Reshaping an antibody interface against N(4)-acetylcytidine amidohydrolase

The antibody Fv covered a mixed surface on N(4)-acetylcytidine amidohydrolase from Serratia proteamaculans. At its center lay a pocket with basic and polar side chains, which the third heavy-chain loop, CDR-H3, reached into. Beside it were a hydrophobic patch and a helix bearing acidic residues, while the light chain rested mainly on polar loops at the edge. All structures and binding effects described here were computed, and none was measured.

Target sequence: MSREITFFSRFEQDILAGRKTITIRDASESHFQPGEVLRVSRNEDNVFFCQIEVLSVTPVRLDGLTEQHARQENMSLGELKQVIKEIYPGLDELFVITFAKR

Starting antibody: VH: EVQLVQSGAEVKKPGASVKVSCKASGYTLKFYAMHWVRQAPGQGLEWIGGILLLFGDAKYRQKFQGRVTMTADTSTSTVYMELSSLRSEDTAVYYCARQMLSGSVDSFYYNLDVWGQGTLVTVSS VL: DVQVTQSPSSLSASVGDRVTITCRSSQSLLDSYGRNYLSWYLHKPGKAPQLLIYEASTRASGVPDRFSGSGSGTDFTLTISSLQPEDFATYYCMQSYILPLTFGQGTKVEIK

Co-folded model of the target and the binder:
């Protein structure tokens, strides 16, 4: 059974077009394996729209996030760091999941 | 202390519009979604819609599509809901409710952890 | 739209009683990670609603231990282990698996 992942519907076209190829998650979503195929659904209604293949899961510190990461999340780097602090207060380690649309 | 303080009661005639405000304090409004829920007299709770403020994305329940607009002014920490073409069945107490931050930067879960005090909107001829 | 239905519509109980309210969803609210998209709210007339339980069983911050949630998939239960005078209220479940967010019709708990 393929595992699932969701994204806001605003990211659907970016994922389908290959413009969004990363997501930033905490340890609870860091267990995917390279080569694993995930089913992707919209966060708002759980409607499936594609599959992605996990290419890598790379630990990163908050201060290691880059402008490229922020662009793929449709926000500034300052905003990205601030919202992560709100979602994961006190967390030092995050995981960049790199993927390719299948 | 996180608080949501709503504007005062409104009395409107059928066909008019109403704009209810919800002022947030004690947290950074921009990173949260805000929802609107109403309760008509003798009825249960009914979700109207919500706005994800970081992106300005709004989603509305189908029955309100076309006559509801949700907006935010982050400089004043205020969210607004405007409902147009009012009918008598729109008489209700309207609540704003903050979405608890859970999930990730690109996928949230929907739990409404802080609510405003409610705004009574009465629509009568 | 996903419908959720509560039972009973109302009940009367004495202080100290164990109270059980059920919520049934028209479809499963369980995802592949084992998360249930069901929450419980308390609402007193003239007051703001209050989140009690989210993800079926997780107590919100500041909610007394007498409130507990259980269940999975389509069938969920809110339990008040020892009813207190301040627990007189209407209780709502809400599903959040698919927008629109939908509430049960409510269960009014009255103190005998």
């Amino acid at each position: 059974m393929s595992r699932e992942i969701t994204f806001f519907s605003r990211f659907e076209q970016d994922i389908l077009a290959g413009r969004k190829t990363i997501t930033i998650r905490d340890a609870s979503e860091s267990h995917f394996q390279p080569g694993e195929v995930l089913r992707v659904s919209r966060n708002e209604d759980n409607v499936f729209f594609c599959q992605i293949e996990v290419l890598s899961v790379t630990p990163v510190r908050l201060d290691g996030l880059t402008e490229q990461h922020a662009r793929q999340e449709n926000m500034s780097l300052g905003e990205l760091k601030q919202v992560i602090k709100e979602i994961y207060p006190g967390l030092d380690e995050l995981f960049v999941i790199t993927f390719a649309k299948r | 202390e996180v608080q949501l303080v709503q504007s005062g009661a409104e009395v409107k005639k059928p066909g008019a519009s109403v704009k209810v405000s919800c002022k947030a304090s004690g947290y950074t409004l921009k990173f949260y979604a805000m929802h609107w829920v109403r309760q008509a007299p003798g009825q249960g709770l009914e979700w109207i819609g919500g706005i994800l403020l970081l992106f300005g994305d709004a989603k509305y329940r189908q029955k309100f599509q076309g006559r509801v607009t949700m907006t935010a002014d982050t400089s004043t920490s205020t969210v607004y809901m405007e409902l147009s073409s009012l009918r008598s069945e729109d008489t209700a107490v309207y609540y704003c409710a903050r979405q608890m931050l859970s999930g990730s930067v690109d996928s949230f879960y929907y739990n409404l952890d802080v609510w405003g005090q409610g705004t009574l909107v009465t629509v009568s001829s | 739209d996903v419908q959720v239905t509560q039972s009973p519509s109302s009940l009367s109980a004495s202080v100290g009683d164990r109270v059980t309210i059920t919520c049934r969803s028209s479809q499963s609210l369980l995802d592949s990670y084992g998360r249930n998209y069901l929450s419980w709210y308390l609402h007193k007339p003239g007051k703001a609603p209050q989140l009690l339980i989210y993800e079926a069983s997780t107590r919100a911050s500041g909610v007394p231990d007498r409130f507990s949630g259980s269940g999975s998939g389509t069938d969920f239960t809110l339990t008040i282990s020892s009813l207190q005078p301040e627990d007189f209220a209407t209780y709502y479940c809400m599903q959040s698996y698919i927008l629109p967010l939908t509430f049960g019709q409510g269960t009014k708990v009255e103190i005998k």

Residues are numbered sequentially along each chain, without an antibody numbering scheme. Each mutant was made from the best design so far, called the parent.

The first mutant combined heavy-chain V105Y and D106V. V105 had packed against target E73, L80, V83 and I84, while D106 had formed salt bridges with target K20 and R25 and hydrogen bonds with T23 and the F8 backbone. The predicted binding outcome, compared with the parent, was a large loss. Neither new residue could be placed reliably. Removing the pocket's charge partner and crowding its neighbor were both plausible causes.

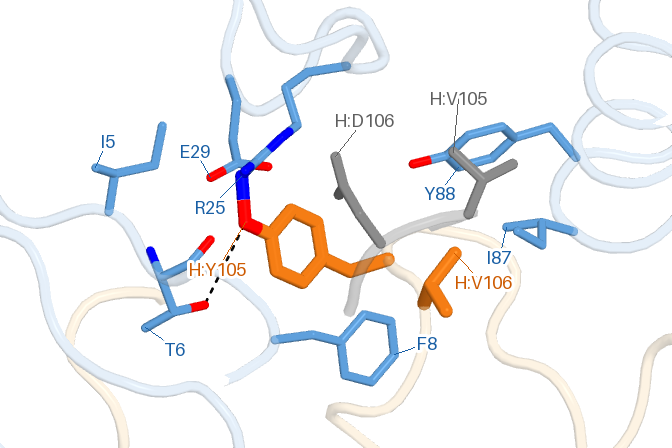
Heavy-chain V105Y and D106V near target F8, R25 and Y88, with the old binder laid onto the new pose, old side chains gray, new ones orange and target residues blue. The close-ups each come from a single predicted structure, whose polar contacts are dashed; the discussion ignores those that don't recur across predictions.

Heavy-chain F31Y came with heavy-chain F108I. F31 had rested on target Q82 and V83, and F108 had touched target F8 while its backbone hydrogen-bonded to N43. The pair weakened predicted binding and was dropped. Y31 also reached target E79 and E86, and I108 kept the old contacts, but heavy-chain contacts with target S9 and R10 thinned. The contacts offered no clear explanation.

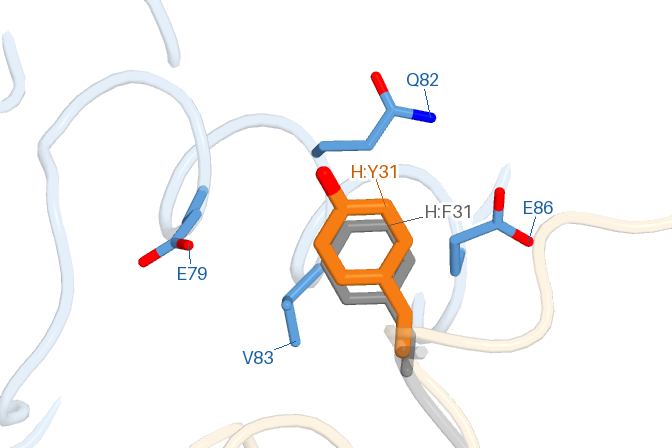
Heavy-chain F31Y beside target E79, Q82, V83 and E86.

The next mutant carried heavy-chain D57E and light-chain Y33N. D57 had formed a salt bridge with target R10, and Y33 had lain against target E4 and F32, hydrogen-bonding to the E4 backbone. Modelled binding came out about level with the parent, which was retained. E57 preserved the salt bridge and N33 found a hydrogen bond to target H31, which may have offset the lost ring.

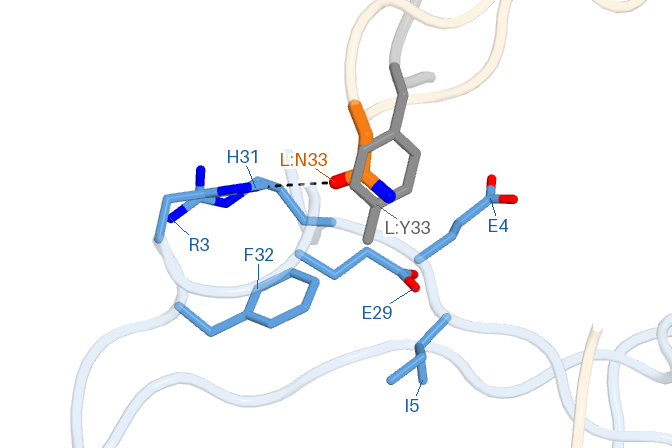
Light-chain Y33N near target E4, H31 and F32.

Heavy-chain L101H was paired with light-chain S32R. L101 had packed against target E86 and I87, whereas S32 had only grazed target E4. All told, this mutant was predicted to bind far more weakly. H101 held no lasting contact, and R32 reached target E4 and F32 but also lay against the positively charged R3. Lost hydrophobic packing and charge repulsion could each have contributed.

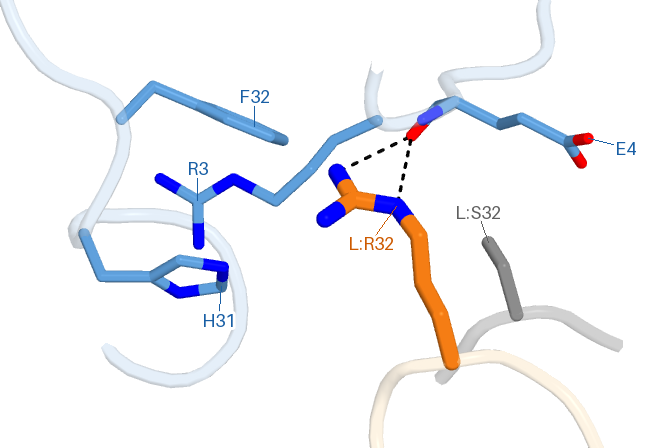
Light-chain S32R among target R3, E4, H31 and F32.

Heavy-chain F108N and light-chain Y97N replaced two aromatic residues, the first in contact with target F8 and N43, the second with target N46. The changes were expected to leave the complex about as stable as before, and were not adopted. N108 kept both contacts, and N97 hydrogen-bonded to target N46. Neither ring seemed essential, perhaps partly because the hydrogen bond at heavy-chain 108 came from the backbone.

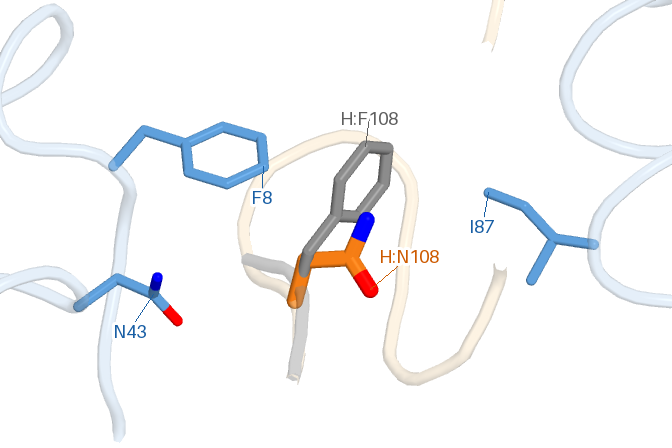
Heavy-chain F108N beside target F8, N43 and I87.

Next came heavy-chain F55W and S107L. F55 had covered target F8, R10, N74 and M75, and S107 had hydrogen-bonded to target T6 and N43. The computed effect on binding was neutral, so the parent stood. W55 added contact with target F11 and a hydrogen bond to the N74 backbone, while L107 exchanged its hydrogen bonds for packing. A gain and a loss may have cancelled.

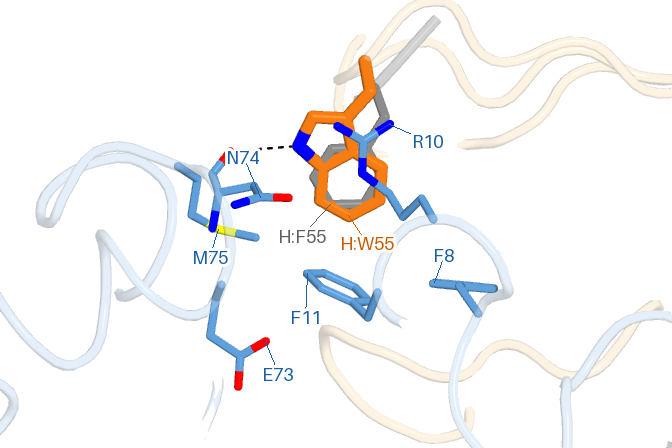
Heavy-chain F55W with target F8, R10, F11, N74 and M75.

Heavy-chain K59L accompanied heavy-chain L101F. K59 had hydrogen-bonded to target S9 and leaned on E44, and L101 had sat against target E86 and I87. Relative to the parent, the predicted outcome was a loss of binding. L59 kept only target E44, F101 shifted to I87 and Y88, and heavy-chain F55 came away from target F8. The larger ring may have nudged the interface out of register, though neither change was tested alone.

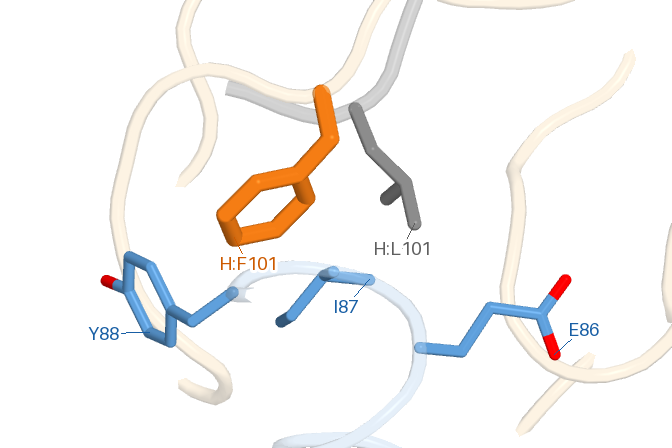
Heavy-chain L101F beside target E86, I87 and Y88.

Heavy-chain S104L was combined with light-chain S32R. S104 had packed against target R25 and hydrogen-bonded to it, while S32 had brushed target E4. Together they greatly weakened modelled binding. The new residues' positions were too uncertain to interpret. Leucine may have been too bulky beside target R25, but the arginine, shared with an earlier large loss, was also suspect.

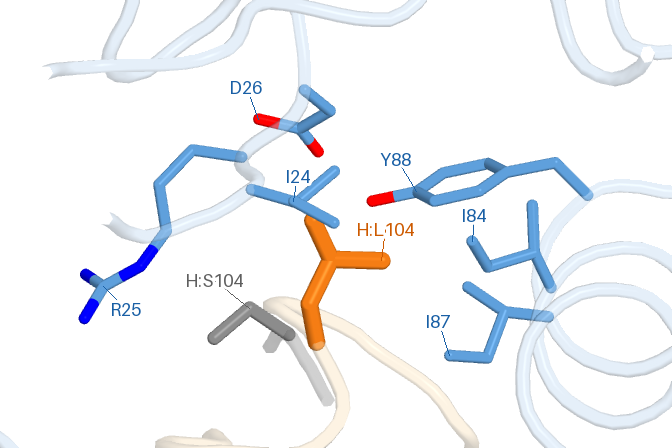
Heavy-chain S104L near target I24, R25, I87 and Y88.

Another mutant joined heavy-chain S102T to light-chain Y33F. S102 had made no persistent contact, and Y33 had engaged target E4 and F32. Predicted binding showed a gain over the parent, and this mutant took its place. T102 just reached target I87, and F33 lay against target E29 and F32. Heavy-chain Y109 and light-chain R35 also picked up target E29, and light-chain S32 took over the hydrogen bond to the target E4 backbone. The benefit may have come from this resettling of neighbors more than from either side chain alone.

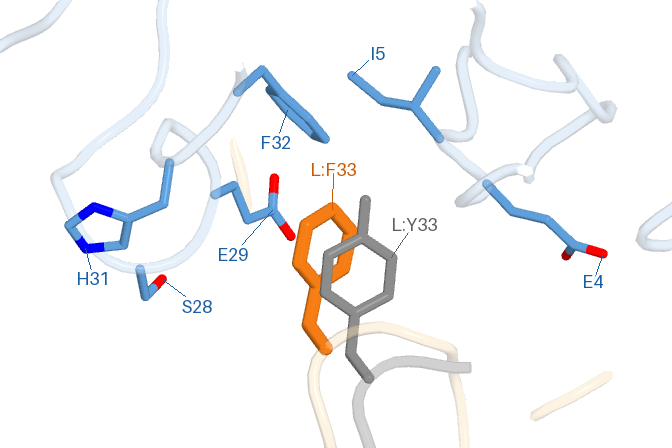
Light-chain Y33F near target E4, E29 and F32.

On the new parent, heavy-chain K59N and T102Y replaced the lysine contacting target S9 and E44 and the threonine grazing target I87. Overall, the mutant was predicted to bind slightly more weakly and was set aside. N59 scarcely reached target E44, and Y102 found no stable partner. The shorter reach of asparagine was a plausible cause.

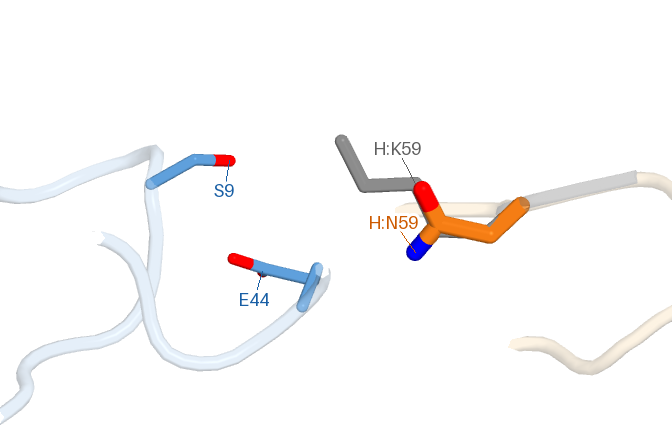
Heavy-chain K59N with target S9 and E44.

Heavy-chain G103V came with light-chain F33E. The G103 backbone had hydrogen-bonded to target Y88, and F33 had packed against target E29 and F32. These changes were expected to weaken the complex severely. V103 kept the backbone bond, while E33 touched target F32 and hydrogen-bonded to H31. Valine may have strained a loop that relied on glycine's flexibility, or glutamate may have been unwelcome near the acidic target E4 and E29.

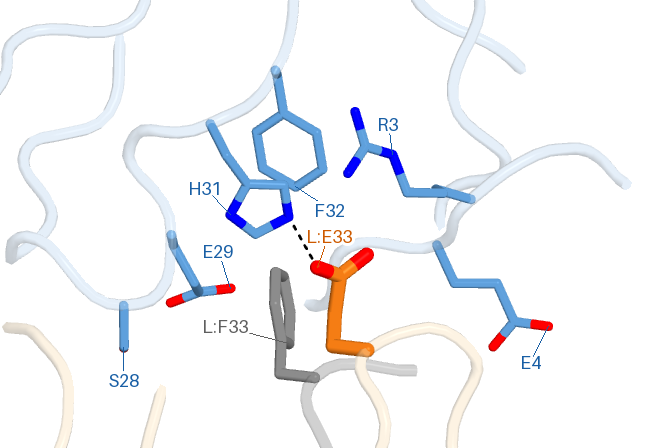
Light-chain F33E among target E4, E29, H31 and F32.

Heavy-chain L54I and T102L altered one residue resting on target M75 and another lightly touching target I87. The computed verdict on binding was neutral, and the parent stayed. I54 still met target M75, while L102 made no sustained contact. Exchanging similar hydrophobic groups and altering a largely unengaged position apparently mattered little.

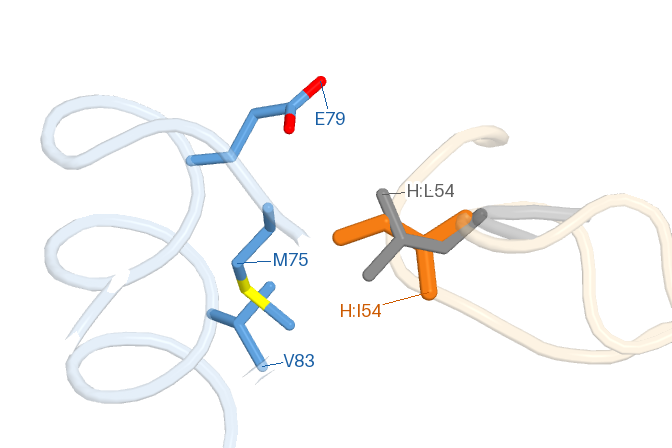
Heavy-chain L54I beside target M75, E79 and V83.

Heavy-chain D106W was paired with heavy-chain Y109H. D106 had bridged target K20 and R25 in the pocket, and Y109 had hydrogen-bonded to target E29. Against the parent, the predicted binding outcome was a large loss. W106 contacted target F8, E73, M75 and V83 but made neither salt bridge, and H109 lost hold of the target. Added hydrophobic contact probably could not replace the aspartate's polar network.

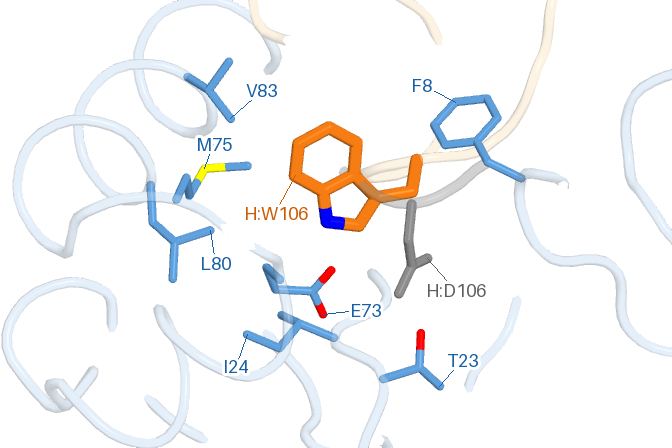
Heavy-chain D106W with target F8, T23, E73, M75 and V83.

Heavy-chain T102Y was tried again, now with heavy-chain F108L. T102 had skimmed target I87, and F108 had contacted target F8 and N43. The pair improved predicted binding, and this mutant became the parent. Y102 again had no steady partner, and L108 reproduced the old contacts, so the contacts did not explain the gain. Since T102Y had earlier appeared in a slight loss, a better fit of leucine against target F8 was possible but unproven.

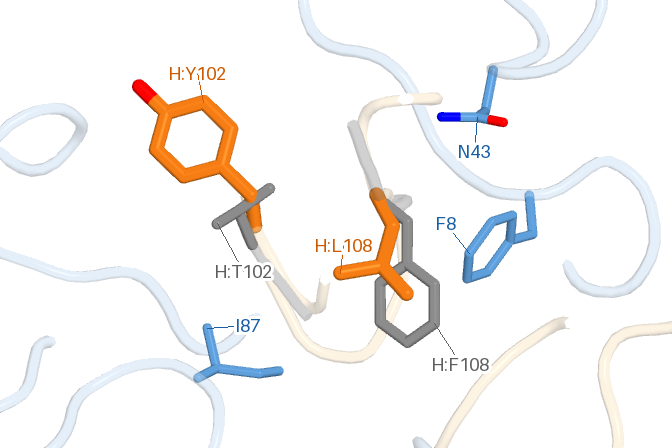
Heavy-chain F108L and T102Y with target F8, N43 and I87.

Heavy-chain Y102T and S104A followed. Y102 had been essentially free of the target, while S104 had hydrogen-bonded to target R25. Modelled binding showed a slight gain over the parent, and both changes were carried forward. T102 brushed target I87 again, A104 packed against target R25 without the hydrogen bond, and heavy-chain F55 gained contact with target F8 and F11. Taken with the S104L mutant, this suggested that small size mattered more there than a hydroxyl.

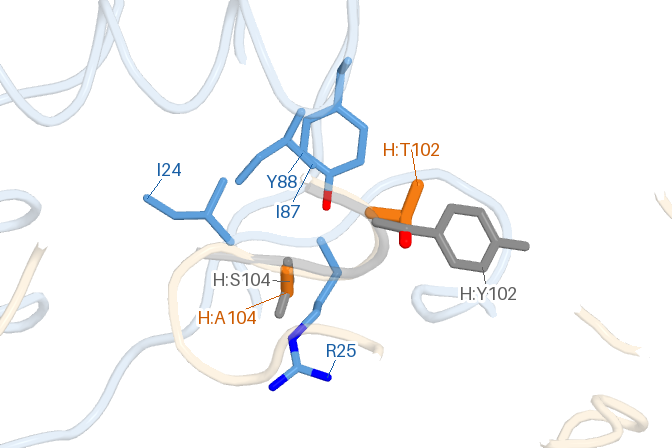
Heavy-chain S104A and Y102T near target I24, R25, I87 and Y88.

Heavy-chain D57T was combined with light-chain F33Y. D57 had held its salt bridge to target R10, and F33 had rested on target E29 and F32. All told, the mutant was predicted to bind about the same, leaving the parent in place. T57 touched target R10 without a salt bridge, and Y33 regained the hydrogen bond to the target E4 backbone as light-chain S32 gave it up. The salt bridge seemed dispensable, and the two light-chain arrangements roughly interchangeable.

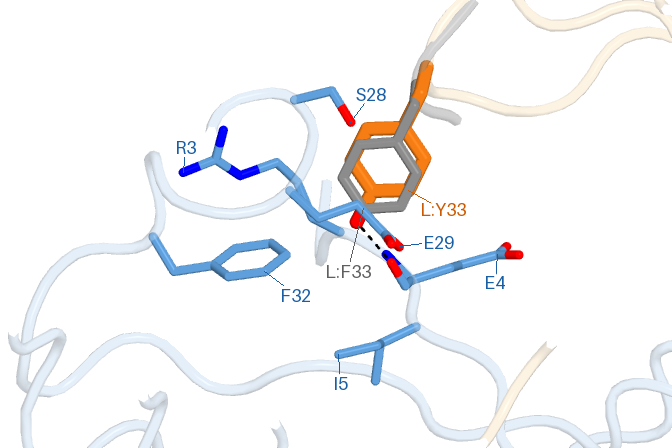
Light-chain F33Y near target E4, E29 and F32.

The best design overall carried heavy-chain S102T, S104A and F108L with light-chain Y33F. Its interface was modelled with confidence, and it was predicted to bind far better than the starting antibody.

Final antibody: VH: EVQLVQSGAEVKKPGASVKVSCKASGYTLKFYAMHWVRQAPGQGLEWIGGILLLFGDAKYRQKFQGRVTMTADTSTSTVYMELSSLRSEDTAVYYCARQMLTGAVDSLYYNLDVWGQGTLVTVSS VL: DVQVTQSPSSLSASVGDRVTITCRSSQSLLDSFGRNYLSWYLHKPGKAPQLLIYEASTRASGVPDRFSGSGSGTDFTLTISSLQPEDFATYYCMQSYILPLTFGQGTKVEIK

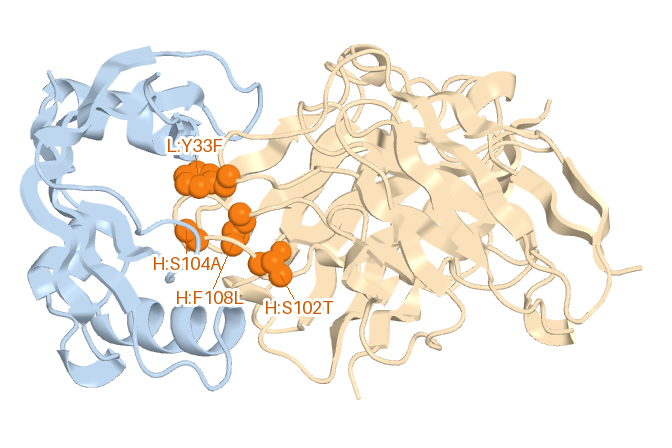
The whole final complex, with the target pale blue, the binder pale orange and side chains differing from the start as orange spheres.

The predictions favored a binder anchored by CDR-H3, with aspartate at heavy-chain 106 facing target K20, T23 and R25, and a compact valine at heavy-chain 105. Elsewhere in that loop they favored leucine at 101 against target I87, glycine at 103, a small residue at 104 and leucine at 108 against target F8. Around this core they favored an aromatic ring at heavy-chain 55 over target F8 and M75, lysine at heavy-chain 59 reaching target E44, and an uncharged residue at light-chain 33, phenylalanine in the best design. Heavy-chain 57 and 102 were comparatively permissive.

Because changes always came in pairs, the warnings remained inferences. The predictions argued against replacing the pocket aspartate with a hydrophobic residue, enlarging heavy-chain 103 to 105, putting a ring at heavy-chain 101, or bringing like charges together, as with arginine at light-chain 32 beside target R3 or glutamate at light-chain 33 near target E29.